Q: What is the starting design, and how does it sit on its target?

A: It is a nanobody against an ArnR1-like winged helix-turn-helix domain-containing protein from a Candidatus Bathyarchaeota archaeon. All structures and binding outcomes here are computed, and none has been measured.

Target: MSRGVRRKTILPETAEVFYKGRWIKASEIVPERVPKTKIEEARNEIVRRVISEIQSSSESSLTRPELIKICEDVSKERGLKRRVNYRFLLERGILGRLKGTRRYFLTEKAKEIYPELFAS

Starting nanobody: QVQLVESGGGLVQAGGSLRLSCAASRSIDNFVYIGWYRQAPGKQRELVADIDFLGNPDYADSVKGRFTIARDNAKNTAYLQMNSLKPEDTAVYYCNADDFDYPGDGLWGQGTQVTVSS

Folding the sequences together gives this model.
Amino acid sequence: MSRGVRRKTILPETAEVFYKGRWIKASEIVPERVPKTKIEEARNEIVRRVISEIQSSSESSLTRPELIKICEDVSKERGLKRRVNYRFLLERGILGRLKGTRRYFLTEKAKEIYPELFAS
Amino acid sequence: QVQLVESGGGLVQAGGSLRLSCAASRSIDNFVYIGWYRQAPGKQRELVADIDFLGNPDYADSVKGRFTIARDNAKNTAYLQMNSLKPEDTAVYYCNADDFDYPGDGLWGQGTQVTVSS
Repeated sequence: MSRGVRRKTILPETAEVFYKGRWIKASEIVPERVPKTKIEEARNEIVRRVISEIQSSSESSLTRPELIKICEDVSKERGLKRRVNYRFLLERGILGRLKGTRRYFLTEKAKEIYPELFAS
Repeated sequence: QVQLVESGGGLVQAGGSLRLSCAASRSIDNFVYIGWYRQAPGKQRELVADIDFLGNPDYADSVKGRFTIARDNAKNTAYLQMNSLKPEDTAVYYCNADDFDYPGDGLWGQGTQVTVSS
């Protein structure tokens, strides 16, 4: 059998595996192994909502609780087992915190990364 | 429950130095920032310095160049080195942190007194 069977590296969520000295369900080992395409889709929707909320805000910015709420809503709507938080927005430079405040603003890098979200 | 435990305050002569520490009861990797506010009697609490999860510091203008903030993730601790202290730096200094997942008003230490005599 030289070819024709793709090996699966991910067990069904209900399968029991031996992990750290005990048997547990496979889903308990890999909470961060949500397929990357599902996570990236959620991140893209979070970006879209963050841009929309900031553009409609009288303060042109969001607070940390507002960012967390957006992330919670998107994660729940997409059925993710673990919430996607807003850390990636800061890591990718999409948002920046204004010095001396607890408010987060869009950066020019956000326009470079997501030009289609700003062309409307 | 995460706790922030502050240390390093005290009385010092003007021009002197102090080093504040803020130790967290768990990993600070998920802290968006960790830093200090201060409050002098009869005044509002003001930001002194913080350092974000990428290591970027932010300083109030009144302390820039004199104070240095750092974090040590291995020890779950932040440090505020305070040099060239002035009497106007006299205040209670409060450690403060927020994390990416906790929606509340953040975590606060108990406060430590810094008194700078002239």

Numbering is sequential along each chain, without an antibody scheme. The binder covers a positively charged surface. Its CDR3 meets target R64, R83 and R102, its F53 and F100 rest against the helix carrying target R87 and L90, and its Y33 and D50 face target R97.

Q: Does binding get worse or better with V32D?

A: Better, by prediction. Binder V32, in CDR1, only grazes target Y86, L90 and Y104. Aspartate packs against Y86 and hydrogen-bonds to Y86 and Y104, suggesting that these tyrosine hydroxyls favor a polar partner. This mutant becomes the template.

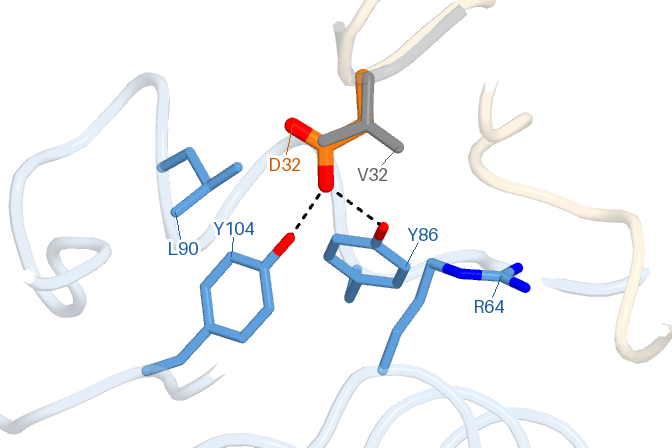
V32D beside target R64, Y86, L90 and Y104, with the old side chain gray, the new one orange and target residues blue. Each close-up shows one of several predicted models, with close polar atoms joined by dashes; the text counts only contacts that most of the models share.

Q: Will the target be bound less tightly after D58Y and D99Q?

A: No, about as tightly, by prediction. In CDR2, tyrosine 58 packs against target K99 and G100 but gives up the aspartate's hydrogen bond to the G100 backbone, perhaps an even trade. Binder position 99 holds target R64 through its backbone, as glutamine still can. The template stays.

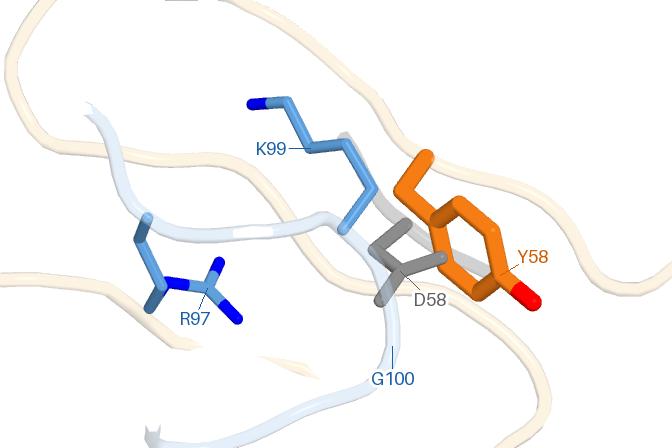
D58Y with target R97, K99 and G100.

Q: How should F53V with D101N rank against the template?

A: Below it in predicted binding. The binder's F53 ring lies across target R87, L90 and E91, whereas the smaller valine hardly reaches the helix. In CDR3, asparagine 101 keeps the hydrogen bond to target N85, but the backbone bond to R83 goes. Either loss could matter.

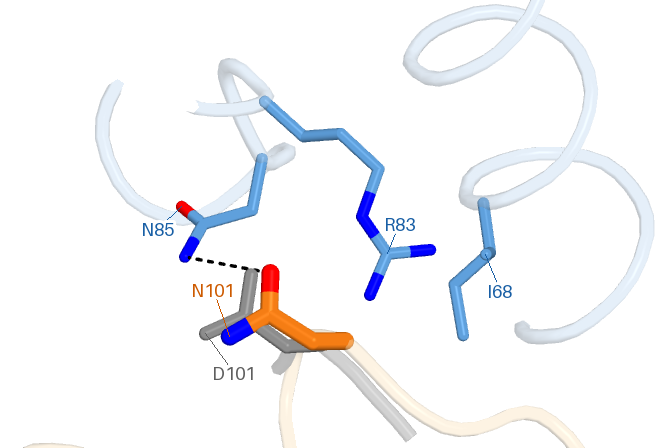
D101N with target I68, R83 and N85.

Q: How would Y102M change the interaction?

A: It isn't expected to. Binder residue 102 bonds to target R64 through its backbone before and after, so the ring seems dispensable. The template is unchanged.

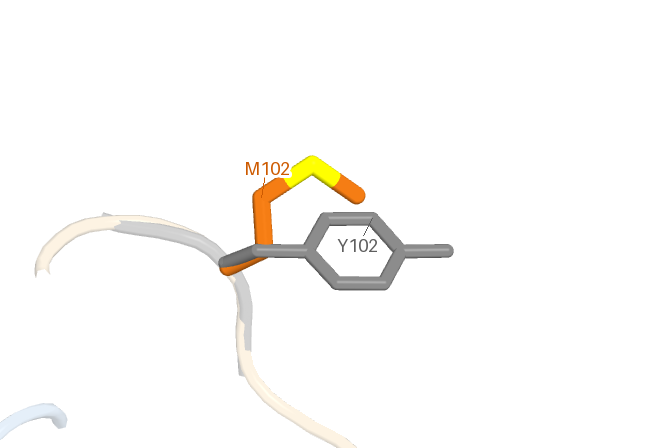
Y102M, with no target residue close enough to be drawn.

Q: Could Y33L with L54A boost affinity?

A: Yes, a large gain is predicted. Leucine 33 packs against target R97 and R102, as the tyrosine does, and alanine 54 gives up a faint touch on target L90. A smaller side chain may fit better by the arginines, but the contacts don't explain the gain or apportion credit. Both mutations enter the template.

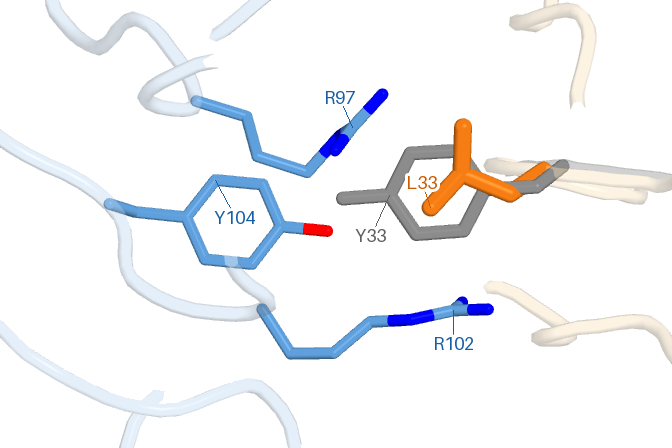
Y33L with target R97, R102 and Y104.

Q: Is the mutant with F53M and D99W a weaker or stronger partner?

A: Much weaker, the prediction says. Methionine 53 still covers target L90 and E91 and also reaches R87, while tryptophan 99 keeps the backbone bond to target R64. Binder P103 comes away from target I68. Losing a rigid ring or adding bulk to CDR3 may cost something, but the contacts leave so large a drop unexplained.

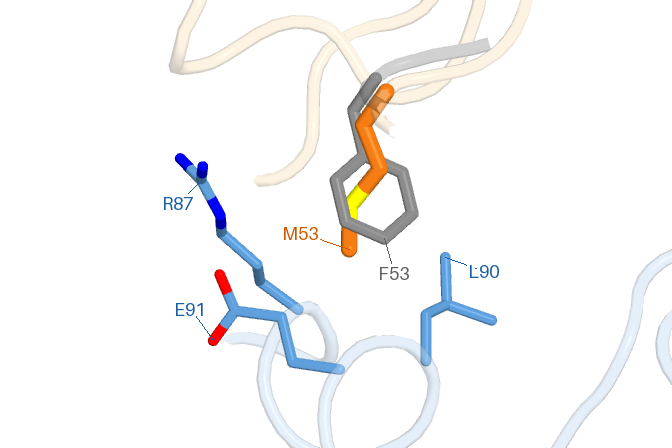
F53M with target R87, L90 and E91.

Q: Does binding get worse or better with D29P and D32E?

A: Worse, as modelled. Proline 29 preserves the backbone bond to target R87. Glutamate 32 keeps the bonds to target Y86 and Y104 and adds a salt bridge to R97, but binder D50 loses its own bridge to R97, and L33 leaves target R102. The longer acid or the stiffer proline may unsettle the neighbors.

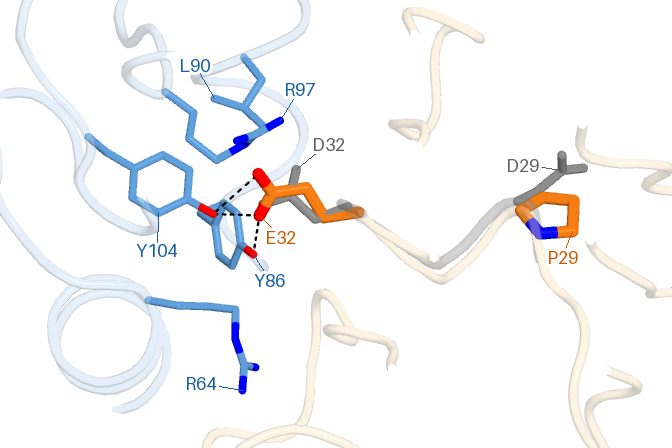
D32E and D29P with target R64, Y86, L90, R97 and Y104.

Q: Will the target be bound less tightly after D32S and G104E?

A: Yes, far less tightly, in the model. Serine 32 loses the hydrogen bonds to target Y86 and Y104, probably because it is too short. Glutamate 104 retains the backbone bond to target R64, though replacing glycine may also strain CDR3.

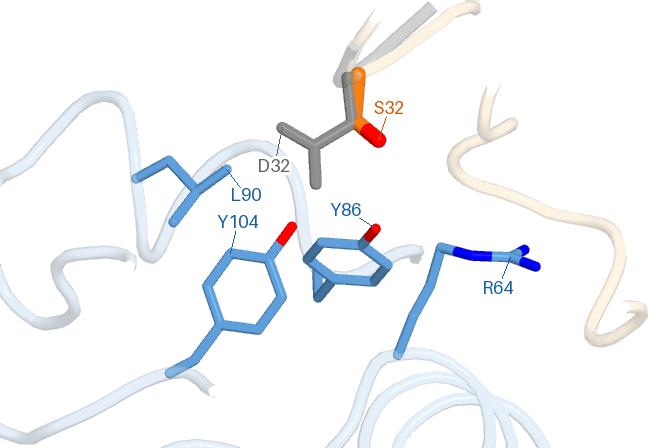
D32S with target R64, Y86, L90 and Y104.

Q: Where should A54Q with Y102G rank?

A: Above the template in predicted binding. Like the alanine, glutamine 54 has no lasting contact. With glycine, the backbone at binder 102 switches from target R64 to R83. Binder F100 and P103 gain backbone bonds to R83 and R64 respectively, and N30 bonds to target R87. Glycine's flexibility plausibly lets CDR3 settle, though its effect isn't isolated. This pair is carried forward.

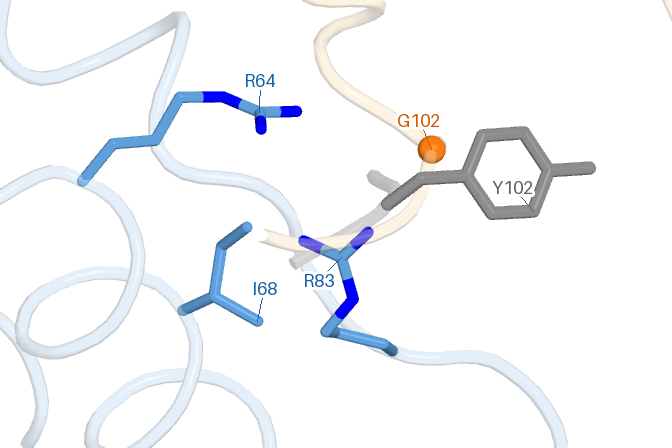
Y102G with target R64, I68 and R83.

Q: How would N30S change the interaction?

A: Little or no change is predicted. The shorter serine loses the hydrogen bond to target R87, while binder P57 gains a backbone bond to target K99. The CDR1 bond seems expendable, and the template keeps N30.

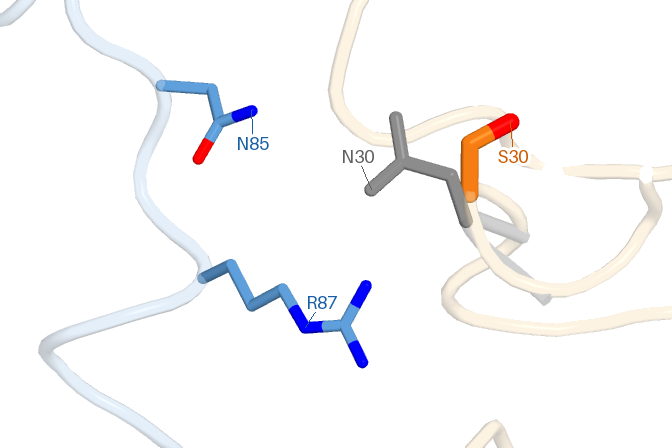
N30S with target N85 and R87.

Q: Could F53Y boost affinity?

A: No, binding is expected to stay level. Tyrosine still lies on target L90 and E91, exchanging contact with R87 for a hydrogen bond to the E91 backbone. Either ring appears to suit this helix, and F53 stays.

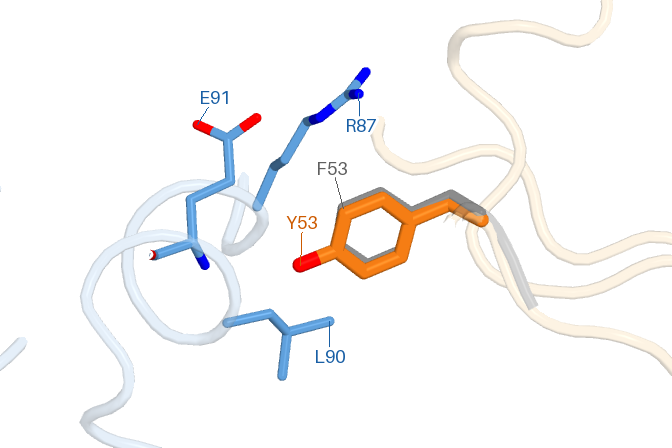
F53Y with target R87, L90 and E91.

Q: Do D29W and D50Y make a weaker or stronger partner?

A: Neither, by prediction. Tryptophan 29 keeps the backbone bond to target R87 and adds packing there. Tyrosine 50 replaces a salt bridge to target R102 with packing and a bond to the target's T101 backbone. Rings against arginines may offset the lost charges. Neither mutation is kept.

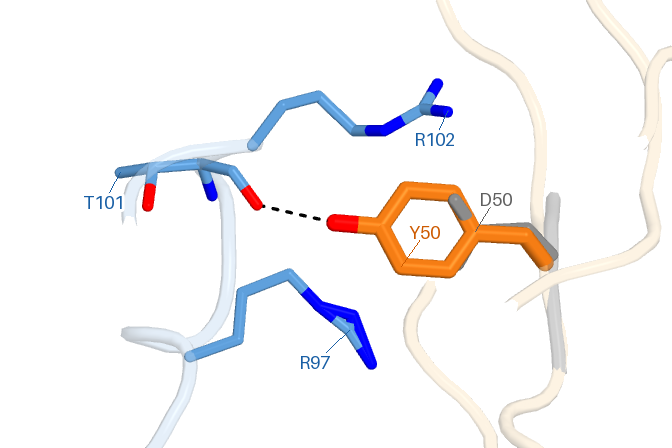
D50Y with target R97, T101 and R102.

Q: Does binding get worse or better with D58F and D101V?

A: Worse, the model says. Phenylalanine 58 packs on target K99 and G100 without the hydrogen bond, and valine 101 cannot bond to target N85 as aspartate does. Since tyrosine at 58 is tolerated in an earlier pair, suspicion leans toward position 101.

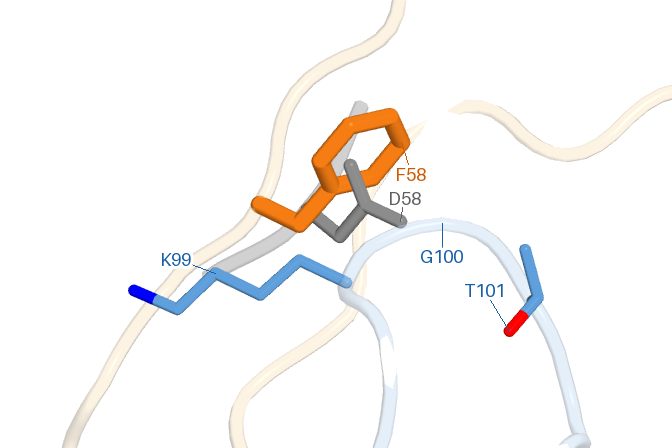
D58F with target K99, G100 and T101.

Q: Will the target be bound less tightly after D32W?

A: Yes, far less tightly, by prediction, and the model finds no reliable placement for the binder. In this template, D32 bonds to target Y86 and Y104 and forms a salt bridge with R97. A bulky, neutral ring presumably cannot fit or satisfy that polar site.

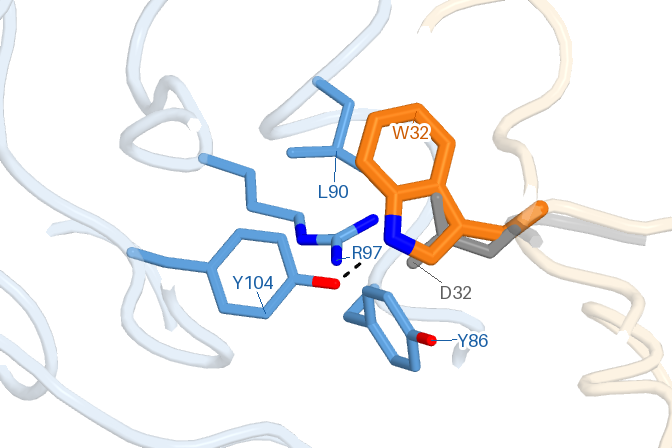
D32W with target Y86, L90, R97 and Y104.

Q: How should D58E with F100E rank?

A: Far below the template in predicted binding, with a pose too uncertain to read new contacts from. Binder D58 normally meets target K99 and G100, and F100 nestles against target N85, Y86, R87 and L90. Replacing that ring with a charge is the likelier cause, even on a positive target.

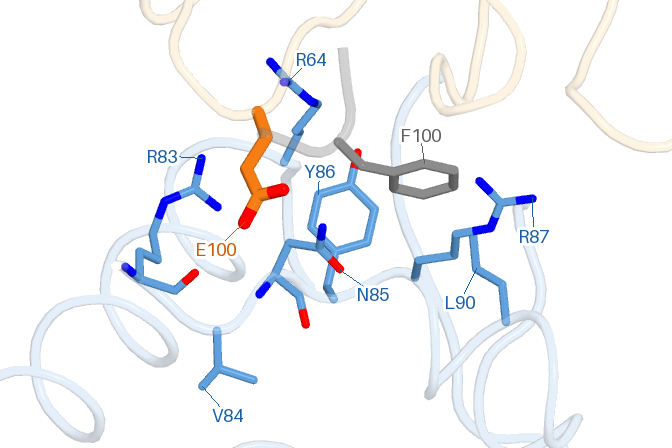
F100E, laid onto the template's pose, with target R64, R83, V84, N85, Y86, R87 and L90.

Q: How would D98R and G102Y change the interaction?

A: They are expected to weaken it greatly, and the binder shifts position. Its D98 forms salt bridges with target R64 and R102, whereas arginine loses them and sits near the like-charged target R83. Tyrosine 102 only brushes target R82 and R83. Earlier templates accommodate that tyrosine, so charge reversal is probably the larger problem.

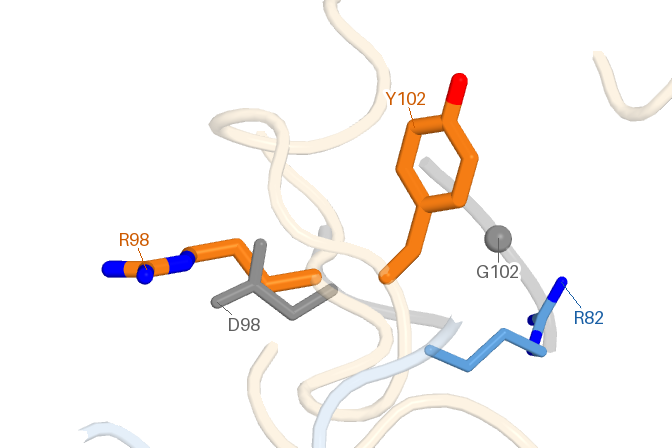
D98R and G102Y near target R82, with the old binder laid onto the new pose.

Q: Could F100Y with G102S boost affinity?

A: No, the pair is predicted to reduce binding sharply. Tyrosine 100 loses contact with target L90, and the backbones at binder 100 and 102 both let go of target R83. Serine 102 bonds to target R64 instead, while binder P103 loses its bond there. Together the mutations seem to disturb the loop's fit.

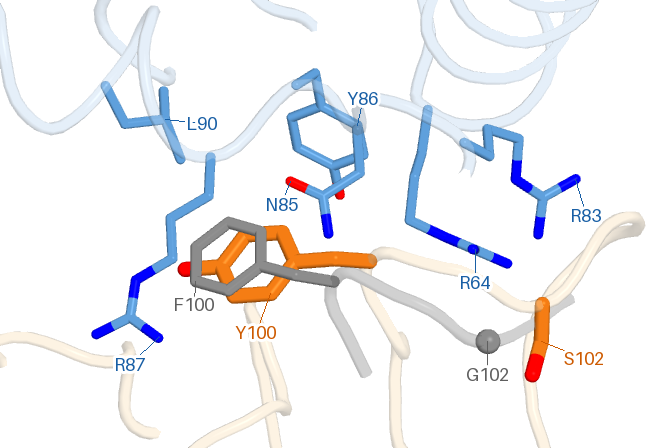
F100Y and G102S with target R64, R83, N85, Y86, R87 and L90.

Q: Do D98N and G106V make a weaker or stronger partner?

A: Weaker, the model suggests. Asparagine 98 still packs against target R64 but lacks the charge to bridge R64 and R102. Valine 106 loses the glycine's faint contact with R64, and the backbones of binder F100 and G102 release target R83. This fits a need for an acid at 98, though valine may contribute.

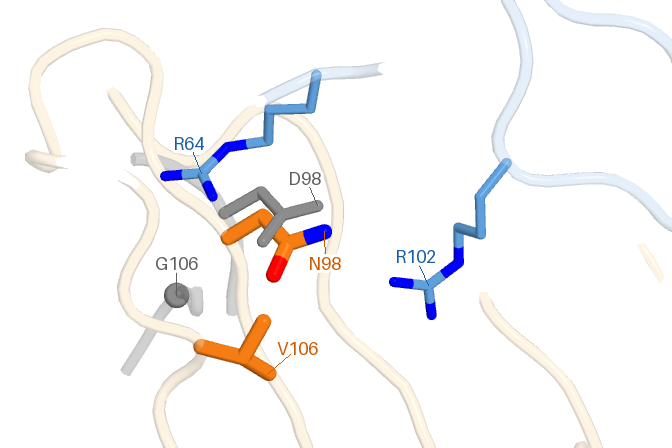
D98N and G106V with target R64 and R102.

Q: Does binding get worse or better with D52I and F100Y?

A: Worse, according to the prediction. Isoleucine 52 forfeits a salt bridge to target R97, and neighboring binder F53 lifts off target L90 and E91. Tyrosine 100 keeps the phenylalanine's contacts this time, which points toward position 52 without clearing the tyrosine.

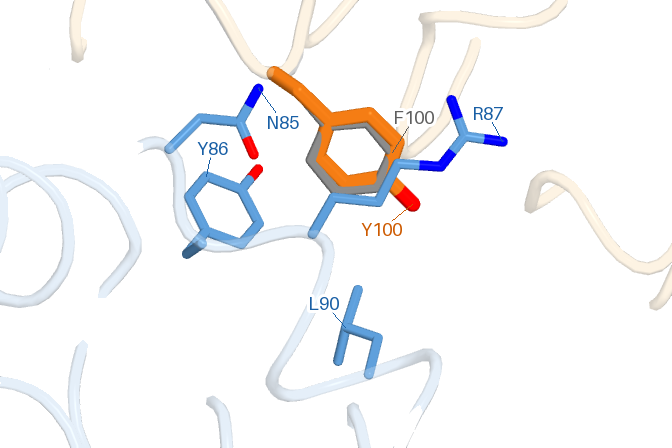
F100Y with target N85, Y86, R87 and L90.

Q: Which design is best overall?

A: The one carrying V32D, Y33L, L54Q and Y102G. It has a confidently modelled interface and is predicted to bind far better than the start.

Final nanobody: QVQLVESGGGLVQAGGSLRLSCAASRSIDNFDLIGWYRQAPGKQRELVADIDFQGNPDYADSVKGRFTIARDNAKNTAYLQMNSLKPEDTAVYYCNADDFDGPGDGLWGQGTQVTVSS

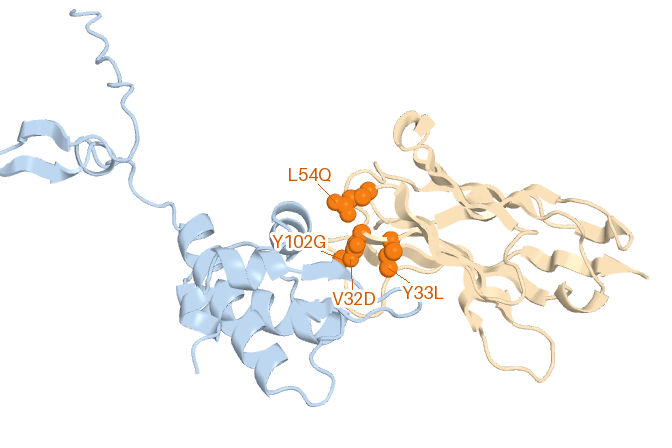
The whole final complex, with the target pale blue, the binder pale orange and side chains that differ from the start as orange spheres.

Q: What does this target want from a binder?

A: The predictions favor well-placed acids: binder D32 against target Y86, Y104 and R97, D98 between target R64 and R102, and probably D52 at target R97 and D101 at target N85. Along the target's R87 and L90 helix, they favor phenylalanine at binder 100 and either phenylalanine or tyrosine at 53. Leucine at 33 and glycine at 102, where the CDR3 backbone meets the target's arginines, also do well, though each arrives with a change at 54. Binder positions 30, 50 and 58 look more forgiving.

The predictions argue against bulk at binder 32 and, less directly because those mutations come in pairs, against changing that acid's length, removing or reversing the charge at 98, or replacing the rings at 53 and 100 with nonaromatic side chains.